Mutating an antibody Fv against a lipocalin-like domain-containing protein

The surface covered by the antibody was a patch of strands, loops and a short stretch of helix on a lipocalin-like domain-containing protein, with aromatic, polar and charged side chains close together.

Target sequence: MLLFTNIASADGNGYTMNSYGTWTVLDTEINTMYMEAQSGSKKNLIECRMGEWIAGGNFNGVFRNSIDDETITLVIDGYQYAIPKTPSEKESMWKLISSERTQYIAFHSKVYGKTPAIPLNGLTQYLQGQDFYKSNCYVTREMRDNQ

Starting Fv: VH: QVQLQQSDAELVKPGASVKISCKASGYDTDFGIMHWAKQKPEQGLEWIGYIEHFDGETKYNEKFKGKATLTADKSSSTAYMQLNSLTSEDSAVYFCKRHRDDHWGQGTTLTVSS VL: DIQMTQSPASLSVSVGETVTITCRASENIFNELAWYQQKQGKSPQLLVYAAKSLEDGVPSRFSGSGSGTQYSLKINSLQSEDFGSYYCQHNYDGTRTFGGGTRLEIK

Here is the predicted structure of the unmutated complex.
Amino acid sequence: MLLFTNIASADGNGYTMNSYGTWTVLDTEINTMYMEAQSGSKKNLIECRMGEWIAGGNFNGVFRNSIDDETITLVIDGYQYAIPKTPSEKESMWKLISSERTQYIAFHSKVYGKTPAIPLNGLTQYLQGQDFYKSNCYVTREMRDNQ
Amino acid sequence: QVQLQQSDAELVKPGASVKISCKASGYDTDFGIMHWAKQKPEQGLEWIGYIEHFDGETKYNEKFKGKATLTADKSSSTAYMQLNSLTSEDSAVYFCKRHRDDHWGQGTTLTVSS
Amino acid sequence: DIQMTQSPASLSVSVGETVTITCRASENIFNELAWYQQKQGKSPQLLVYAAKSLEDGVPSRFSGSGSGTQYSLKINSLQSEDFGSYYCQHNYDGTRTFGGGTRLEIK
């Protein structure tokens, strides 16, 4: 139904964009990784920006992310997890969302409720193929500056 | 260790409703997501749907929309499945299963009298 | 809307033989496939998840293989306790469809 493709950046901005089931991954060499699932104009995503994890989506018609609403948490296979902040938390979360046993992800806001749970489908296999320690989900600005 | 205990077998008349329970007990009673399945005698398994412990969100197999209603009581860690407008086609063993691991309830046999 | 076609529907074999059960999905399910064993009167038990990974405690004579739309469960050196029913189940698109099942009977 959906095929894994390596999509060369059409605009030359150093992007790699691939589709994995309902997920689209945009991965830049330097600054940002998006892992995004869409249904029409409504999005749910995990964004990694220079080591910072940002999660969010459409909460009953209202789009919010963890920068704007610090109460947002990940709900993975029905269990709630804080947005990871420390290196150890980031590693644990990456292992969890890339695990062969993990199947559903949603987001919860104390103010706006929970997004519908969505399947991770082929995204887990994509994540298993990535080097987390070189990814934007781990490498911070400080780490890059000290190179 | 988590155990899933389902309610006892039921014998009911056509047209009635029944509510089957599945209680999580043991060390970790937050079941996360609970799945339900149907198995008619000498036939295969059919997935009915699931319910989340966290907020009661449900997802159903289209075949069972209108037939099955999934609910949960967070304080007692119990998931429920109500079956409505029963017919002989609903006679089956019904299982609950915790999503995270291979914990199944023992099954609840429903017999709709003919 | 993913269809799962499991074959054969039944199989009669002797202890010590090798058995292969197959499951075809109507579209790529990216190894999101499980195999279950069910003994008469009991709940199903997971054998294989993610197409190829054995659940803890499952004997090594069981193995899963395949990719894309084609998957198999192989039982080497069949034992008497292996008879029963076997089901594949995909878990790819947020639904969880079982295959039709295979009844394995010991000759």

H: and L: mark the binder's heavy and light chains, and residues without a prefix are the target's. Numbering runs sequentially along each chain and follows no antibody scheme. Every structure and effect described here was computed, and none was measured.

In the starting model, the heavy chain lay over Asp77, Tyr79, Gln80, Tyr104, His108 and Lys114. The light chain covered the loop from Glu100 to Tyr104 and the helical residues Asn121 and Gln125. Each round was built on and compared with the reference, the best design so far, which was initially the starting Fv.

Round 1 introduced H:F54W, which was predicted to underperform the reference by a wide margin. H:Phe54, in CDR-H2, had rested against Gln80, His108 and Lys114. Tryptophan kept the aromatic character and added bulk, but the variant could not be placed reliably on the target, so the cause was unclear.

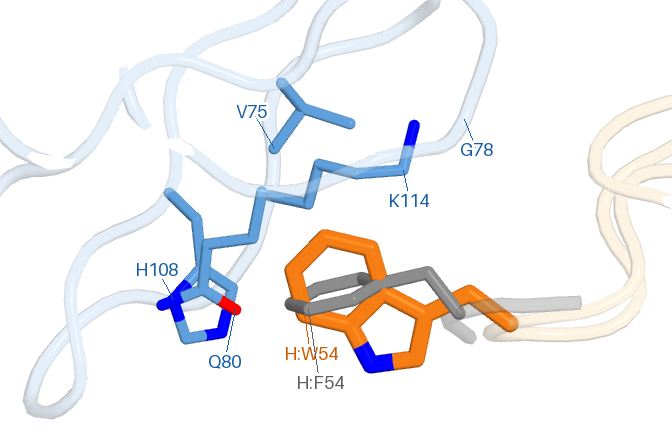
H:F54W near Val75, Gln80, His108 and Lys114, with the old side chain in gray, the new one in orange and target residues in blue. In every panel, a dashed line is a polar contact in that particular model; the text follows the consensus of the predictions, so the two can differ.

In round 2, with H:G32D, the complex was expected to be much less stable. H:Gly32, in CDR-H1, had made a backbone hydrogen bond to Tyr79. No dependable binding mode emerged for the aspartate, whose side chain may have crowded this close approach or brought a negative charge too near Asp77.

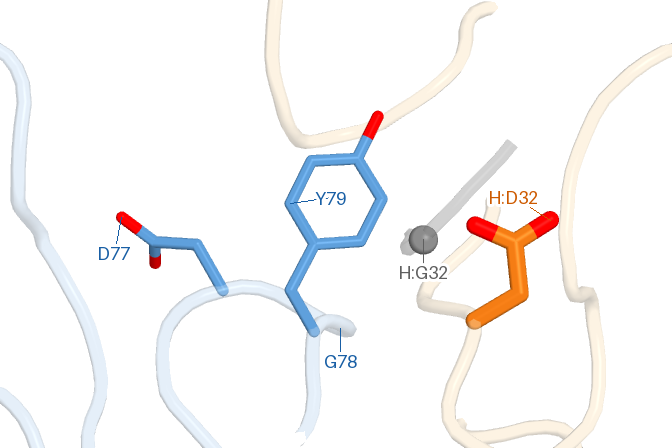
H:G32D beside Asp77, Gly78 and Tyr79.

Round 3 combined H:I33T, H:H99Y and L:G94V, and predicted binding moved sharply downward. H:Ile33 had leaned on Asp77 and Tyr104. H:His99, in CDR-H3, had hydrogen bonded to Asp77 while touching Gln103 and Tyr104, and the backbone of L:Gly94 had bonded to Tyr104. All three mutations thus altered the surroundings of one tyrosine, but the variant's position was uncertain and none could be singled out.

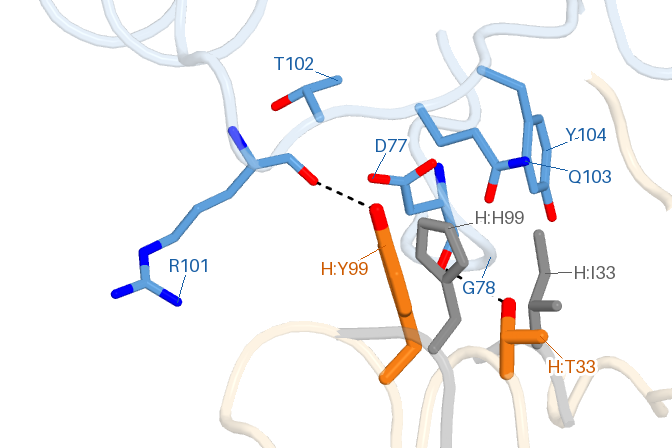
H:H99Y and H:I33T with Asp77, Gln103 and Tyr104.

Round 4 evaluated H:H99R, L:Y49D and L:A50H, and the computed call was strongly unfavorable. Besides replacing the histidine at Asp77, the set removed the framework residue L:Tyr49, which had lain against Arg101 and hydrogen bonded to it, and enlarged L:Ala50 next to Glu100. Arginine near Asp77 and aspartate near Arg101 looked complementary in charge, yet no convincing complex formed in the model.

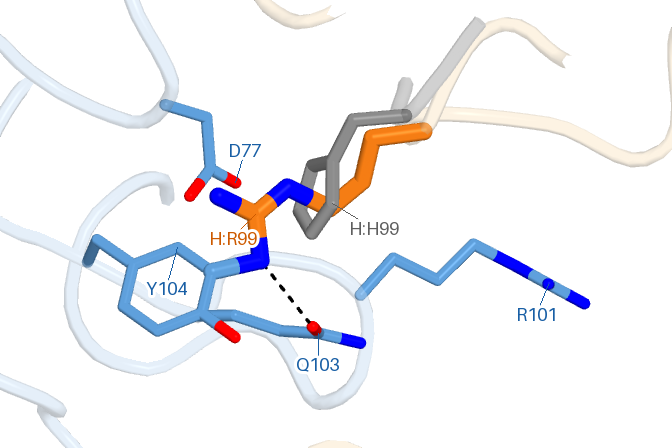
H:H99R among Asp77, Arg101, Gln103 and Tyr104.

Under H:D55S, in round 5, predicted affinity fell steeply. H:Asp55 had formed a salt bridge with Lys114, as had its CDR-H2 neighbors H:Glu52 and H:Glu57. The serine variant had no well-defined placement. Losing part of the negative charge around the lysine was a plausible cause.

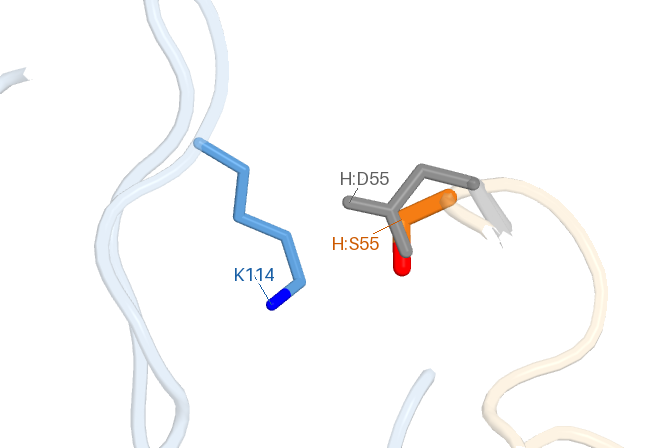
H:D55S near Lys114, with the variant overlaid on the earlier design's pose.

When round 6 introduced H:E52P, binding was predicted to weaken greatly. Proline could not replace the salt bridge from H:Glu52 to Lys114, and its ring would also restrict the CDR-H2 backbone. Either might have mattered, since the model offered no trustworthy arrangement to inspect.

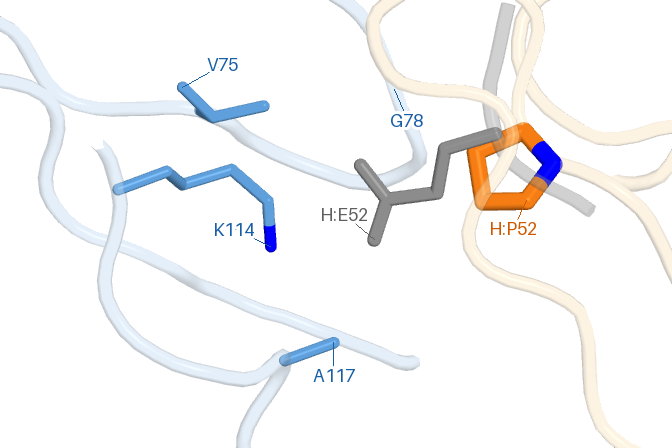
H:E52P with Val75, Gly78, Lys114 and Ala117.

Round 7 tried L:F30R, which roughly matched the reference in predicted binding. L:Phe30, in CDR-L1, had hydrogen bonded to Gln125 through its backbone, and arginine kept that bond. The new side chain also lay against Tyr20 and bonded to the backbone of Ser19, while L:Tyr92 gained a backbone hydrogen bond to Asn121. These additions brought no clear benefit, and phenylalanine was kept.

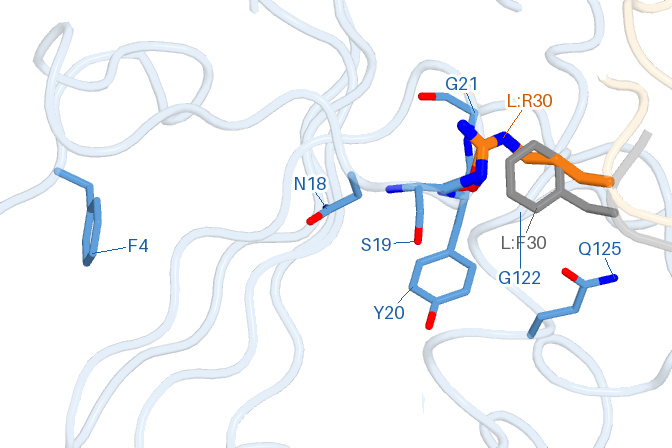
L:F30R with Ser19, Tyr20, Gly21 and Gln125.

With H:F31I, H:E57D and L:Y92L, in round 8, the modelled complex was far less stable. H:Phe31 had only grazed Tyr79, and L:Tyr92 had rested on Asn121. H:Glu57 had paired with Lys114, touched Pro116 and hydrogen bonded to the backbone of Ala117. The set removed two aromatic rings and shortened an acid, but the resulting pose was too uncertain to show which mattered.

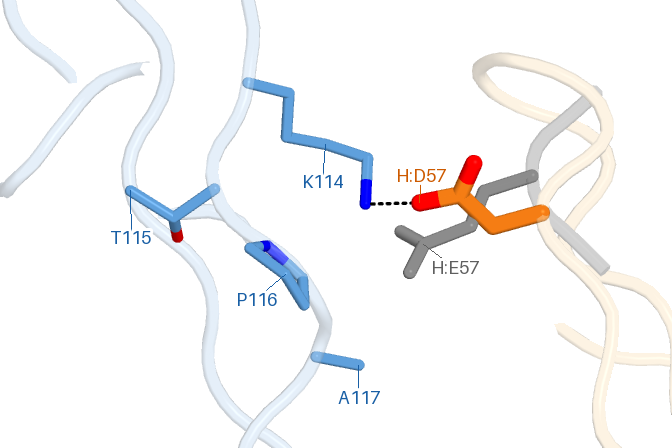
H:E57D alongside Lys114, Pro116 and Ala117.

Round 9 made L:N31I, and the predicted direction for binding was steeply downward. L:Asn31 had made only marginal contact with Gln125, and the isoleucine variant found no reliable placement. So light a contact did not explain the loss, although a branched, nonpolar side chain may have suited this part of CDR-L1 poorly.

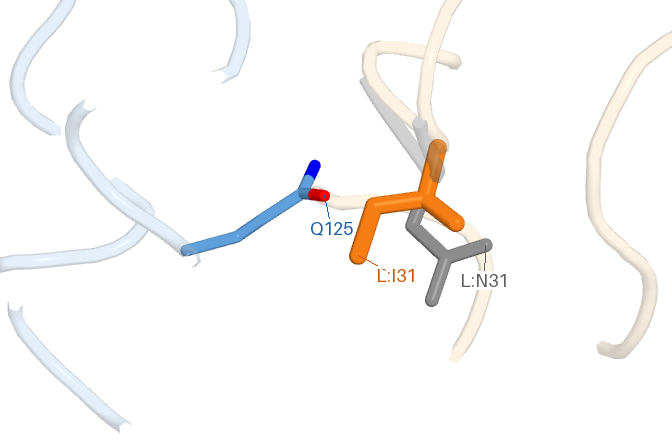
L:N31I near Gln125.

Round 10 assessed H:I33H, H:E52Y and L:E27L, and the prediction was highly unfavorable. Aromatic rings replaced the isoleucine on Asp77 and Tyr104 and the glutamate paired with Lys114, while L:Glu27 had made no lasting contact. The model settled on no clear complex. Removing the charge of H:Glu52 was shared with round 6, but its part here could not be separated. The starting Fv remained the reference.

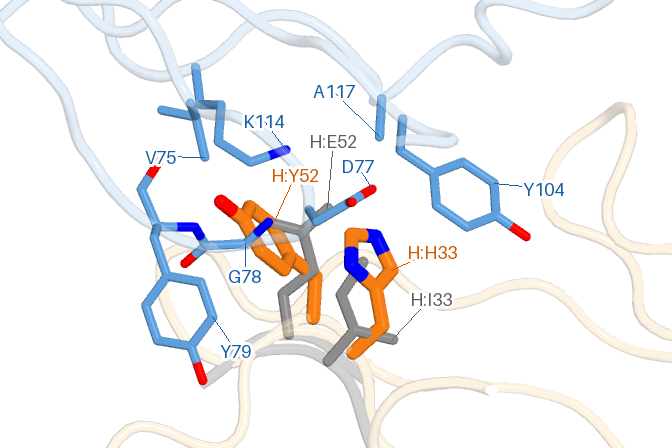
H:I33H and H:E52Y near Asp77, Tyr104 and Lys114, with the variant overlaid on the earlier design's pose.

Under H:F54W, H:E57D and L:E32R, in round 11, predicted affinity went up, and the variant became the reference. H:Trp54 kept the phenylalanine's contacts and extended to Val75. H:Asp57 retained the salt bridge to Lys114 but no longer reached Pro116 or Ala117. Where L:Glu32 had scarcely met Asn121 and Thr124, L:Arg32 lay against Asn121 and hydrogen bonded to Thr124 and to the backbones of Thr102 and Asn121. L:Phe30 also settled against Tyr20 and Gly21, and L:Tyr92 against Gly21.

Arginine's long, hydrogen-donating side chain suits backbone carbonyls, which glutamate cannot bond to in the same way. That made L:E32R an attractive explanation, but it was never tested alone. H:F54W had fared badly by itself and H:E57D in other company, so their effects appeared to depend on context.

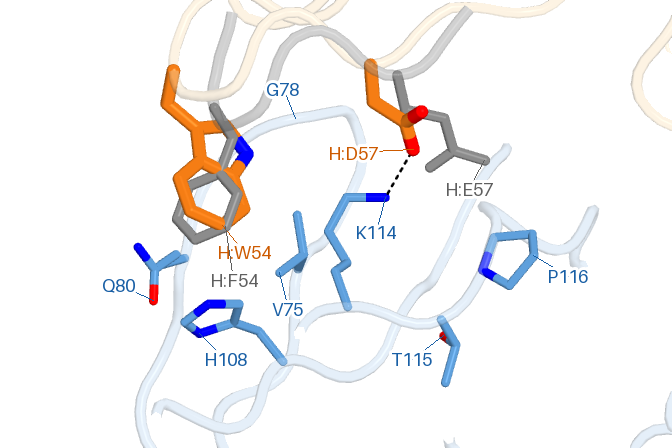
H:F54W and H:E57D with Val75, Gln80, His108, Lys114 and Pro116.

When round 12 added H:F31Y, H:G32A and H:E52L, binding was expected to weaken severely. The set put a hydroxyl on a ring that had only brushed Tyr79, a methyl on the glycine bonded to Tyr79, and a neutral leucine in place of an acid paired with Lys114. No credible pose resulted. Positions H:32 and H:52 had each been sensitive to a single mutation, so either could have contributed.

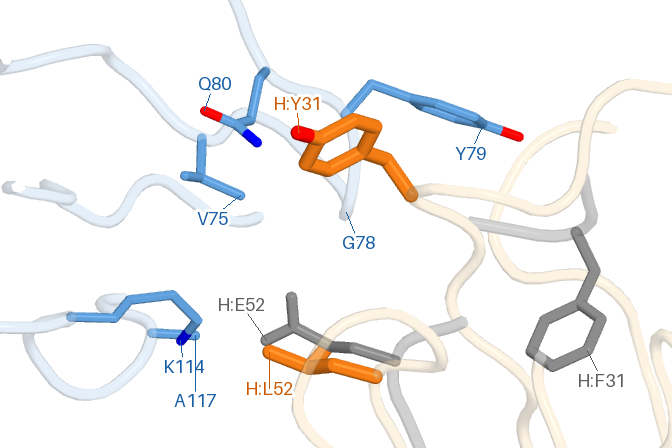
H:F31Y and H:E52L near Tyr79, Gln80 and Lys114, with the variant overlaid on the earlier design's pose.

Round 13 repeated H:G32D on the newer reference, and it was predicted to underperform. H:Asp32 lost the glycine's backbone bond to Tyr79 and made no persistent contact of its own. H:Asp30 also lost its hydrogen bond and packing with Tyr79, and H:Ile33 left Asp77. H:Phe31 instead met Val75, Gly78 and Gln80, apparently without compensating. The pattern suggested that a side chain at H:32 shifted CDR-H1 off Tyr79.

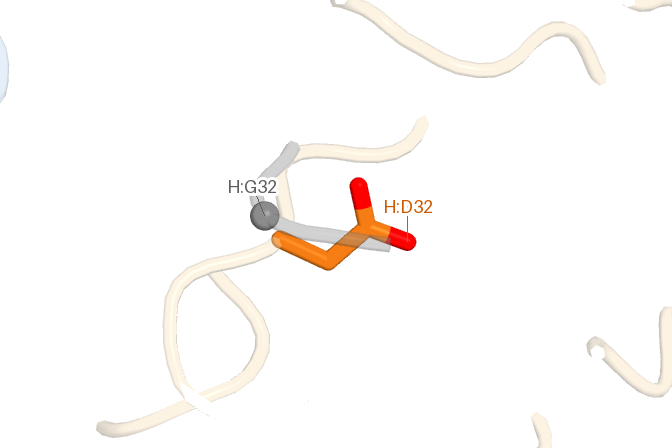
H:G32D, with the old binder overlaid on the new pose and no target residue near enough to be drawn.

Given H:G32Y, H:D55E and H:D57E, in round 14, the complex was predicted to be less stable. H:Tyr32 lay on Gly78 and Tyr79 but lacked the glycine's backbone bond. H:Asp55 had been only loosely in touch with Lys114 in this reference, whereas H:Glu55 met Gly113 and Lys114 and bonded to the lysine's backbone. H:Glu57 kept the salt bridge and regained Pro116 and Ala117, and L:Tyr49 recovered a hydrogen bond to Arg101.

Against these gains, H:Ile33 left Gly78, and H:Glu52 traded its salt bridge with Lys114 for simple packing. The lost polar bonds may have outweighed the added contact, though no one mutation could be blamed.

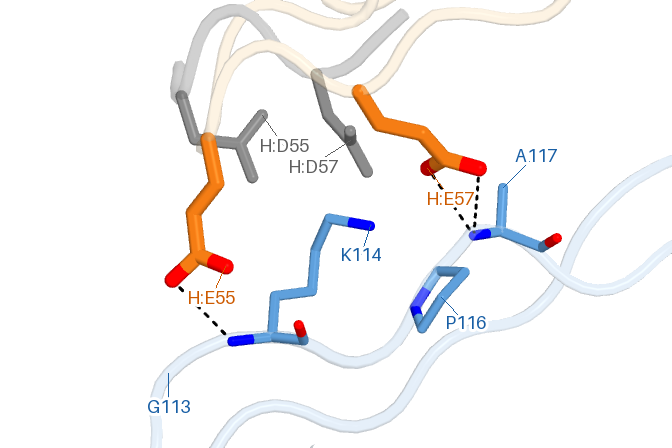
H:D57E and H:D55E with Gly113, Lys114, Pro116 and Ala117, with the old binder overlaid on the new pose.

Round 15 made H:I33A, and predicted binding moved upward, so it became the reference. Isoleucine had pressed on Asp77, Gly78 and Tyr104, which alanine hardly reached. H:Glu52 now lay against Gly78 and hydrogen bonded to Tyr104, and H:His99 gained a hydrogen bond to Gln103. Some packing was lost, between H:Trp54 and Lys114, L:Phe30 and Tyr20, and L:Arg32 and Asn121. The smaller side chain probably left room for its polar neighbors to bond, room that threonine and histidine would have offered less freely.

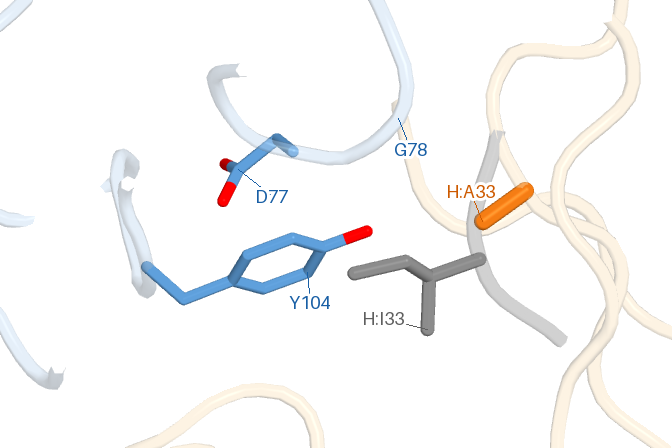
H:I33A facing Asp77, Gly78 and Tyr104.

The round 15 design was the best overall, carrying H:I33A, H:F54W, H:E57D and L:E32R. It was predicted to bind far better than the starting Fv, with a confidently modelled interface.

Final Fv: VH: QVQLQQSDAELVKPGASVKISCKASGYDTDFGAMHWAKQKPEQGLEWIGYIEHWDGDTKYNEKFKGKATLTADKSSSTAYMQLNSLTSEDSAVYFCKRHRDDHWGQGTTLTVSS VL: DIQMTQSPASLSVSVGETVTITCRASENIFNRLAWYQQKQGKSPQLLVYAAKSLEDGVPSRFSGSGSGTQYSLKINSLQSEDFGSYYCQHNYDGTRTFGGGTRLEIK

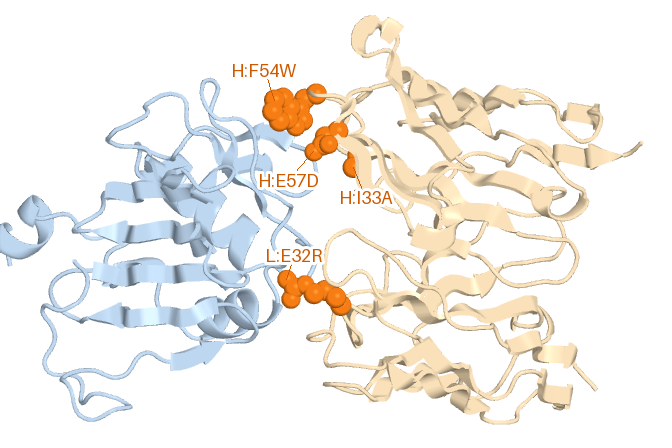
The whole final complex, with the target in pale blue, the binder in pale orange and side chains that differ from the start as orange spheres.

For this target, the predictions favored acids at H:52, H:55 and H:57 around Lys114, glycine at H:32 so that the CDR-H1 backbone could bond to Tyr79, and a small alanine at H:33 beside Asp77 and Tyr104. They favored arginine at L:32, reaching Thr102, Asn121 and Thr124, with tryptophan at H:54 over Val75, Gln80 and His108, but only as a set with aspartate at H:57. The best model also kept H:His99 bonded to Asp77 and Gln103, L:Asn31 bonded to Glu100, L:Tyr49 and L:Glu55 at Arg101, and L:Tyr92 on Pro119 and Asn121. Position L:30 accepted phenylalanine or arginine.

The predictions argued against a side chain at H:32, loss of charge at H:52 or H:55, isoleucine at L:31 and H:F54W alone on the starting Fv. Larger residues at H:99 also fared poorly, though only in combinations. Added contact did not by itself improve predicted binding, and the better designs kept the backbone bonds to Tyr79 and the charge pairing at Lys114.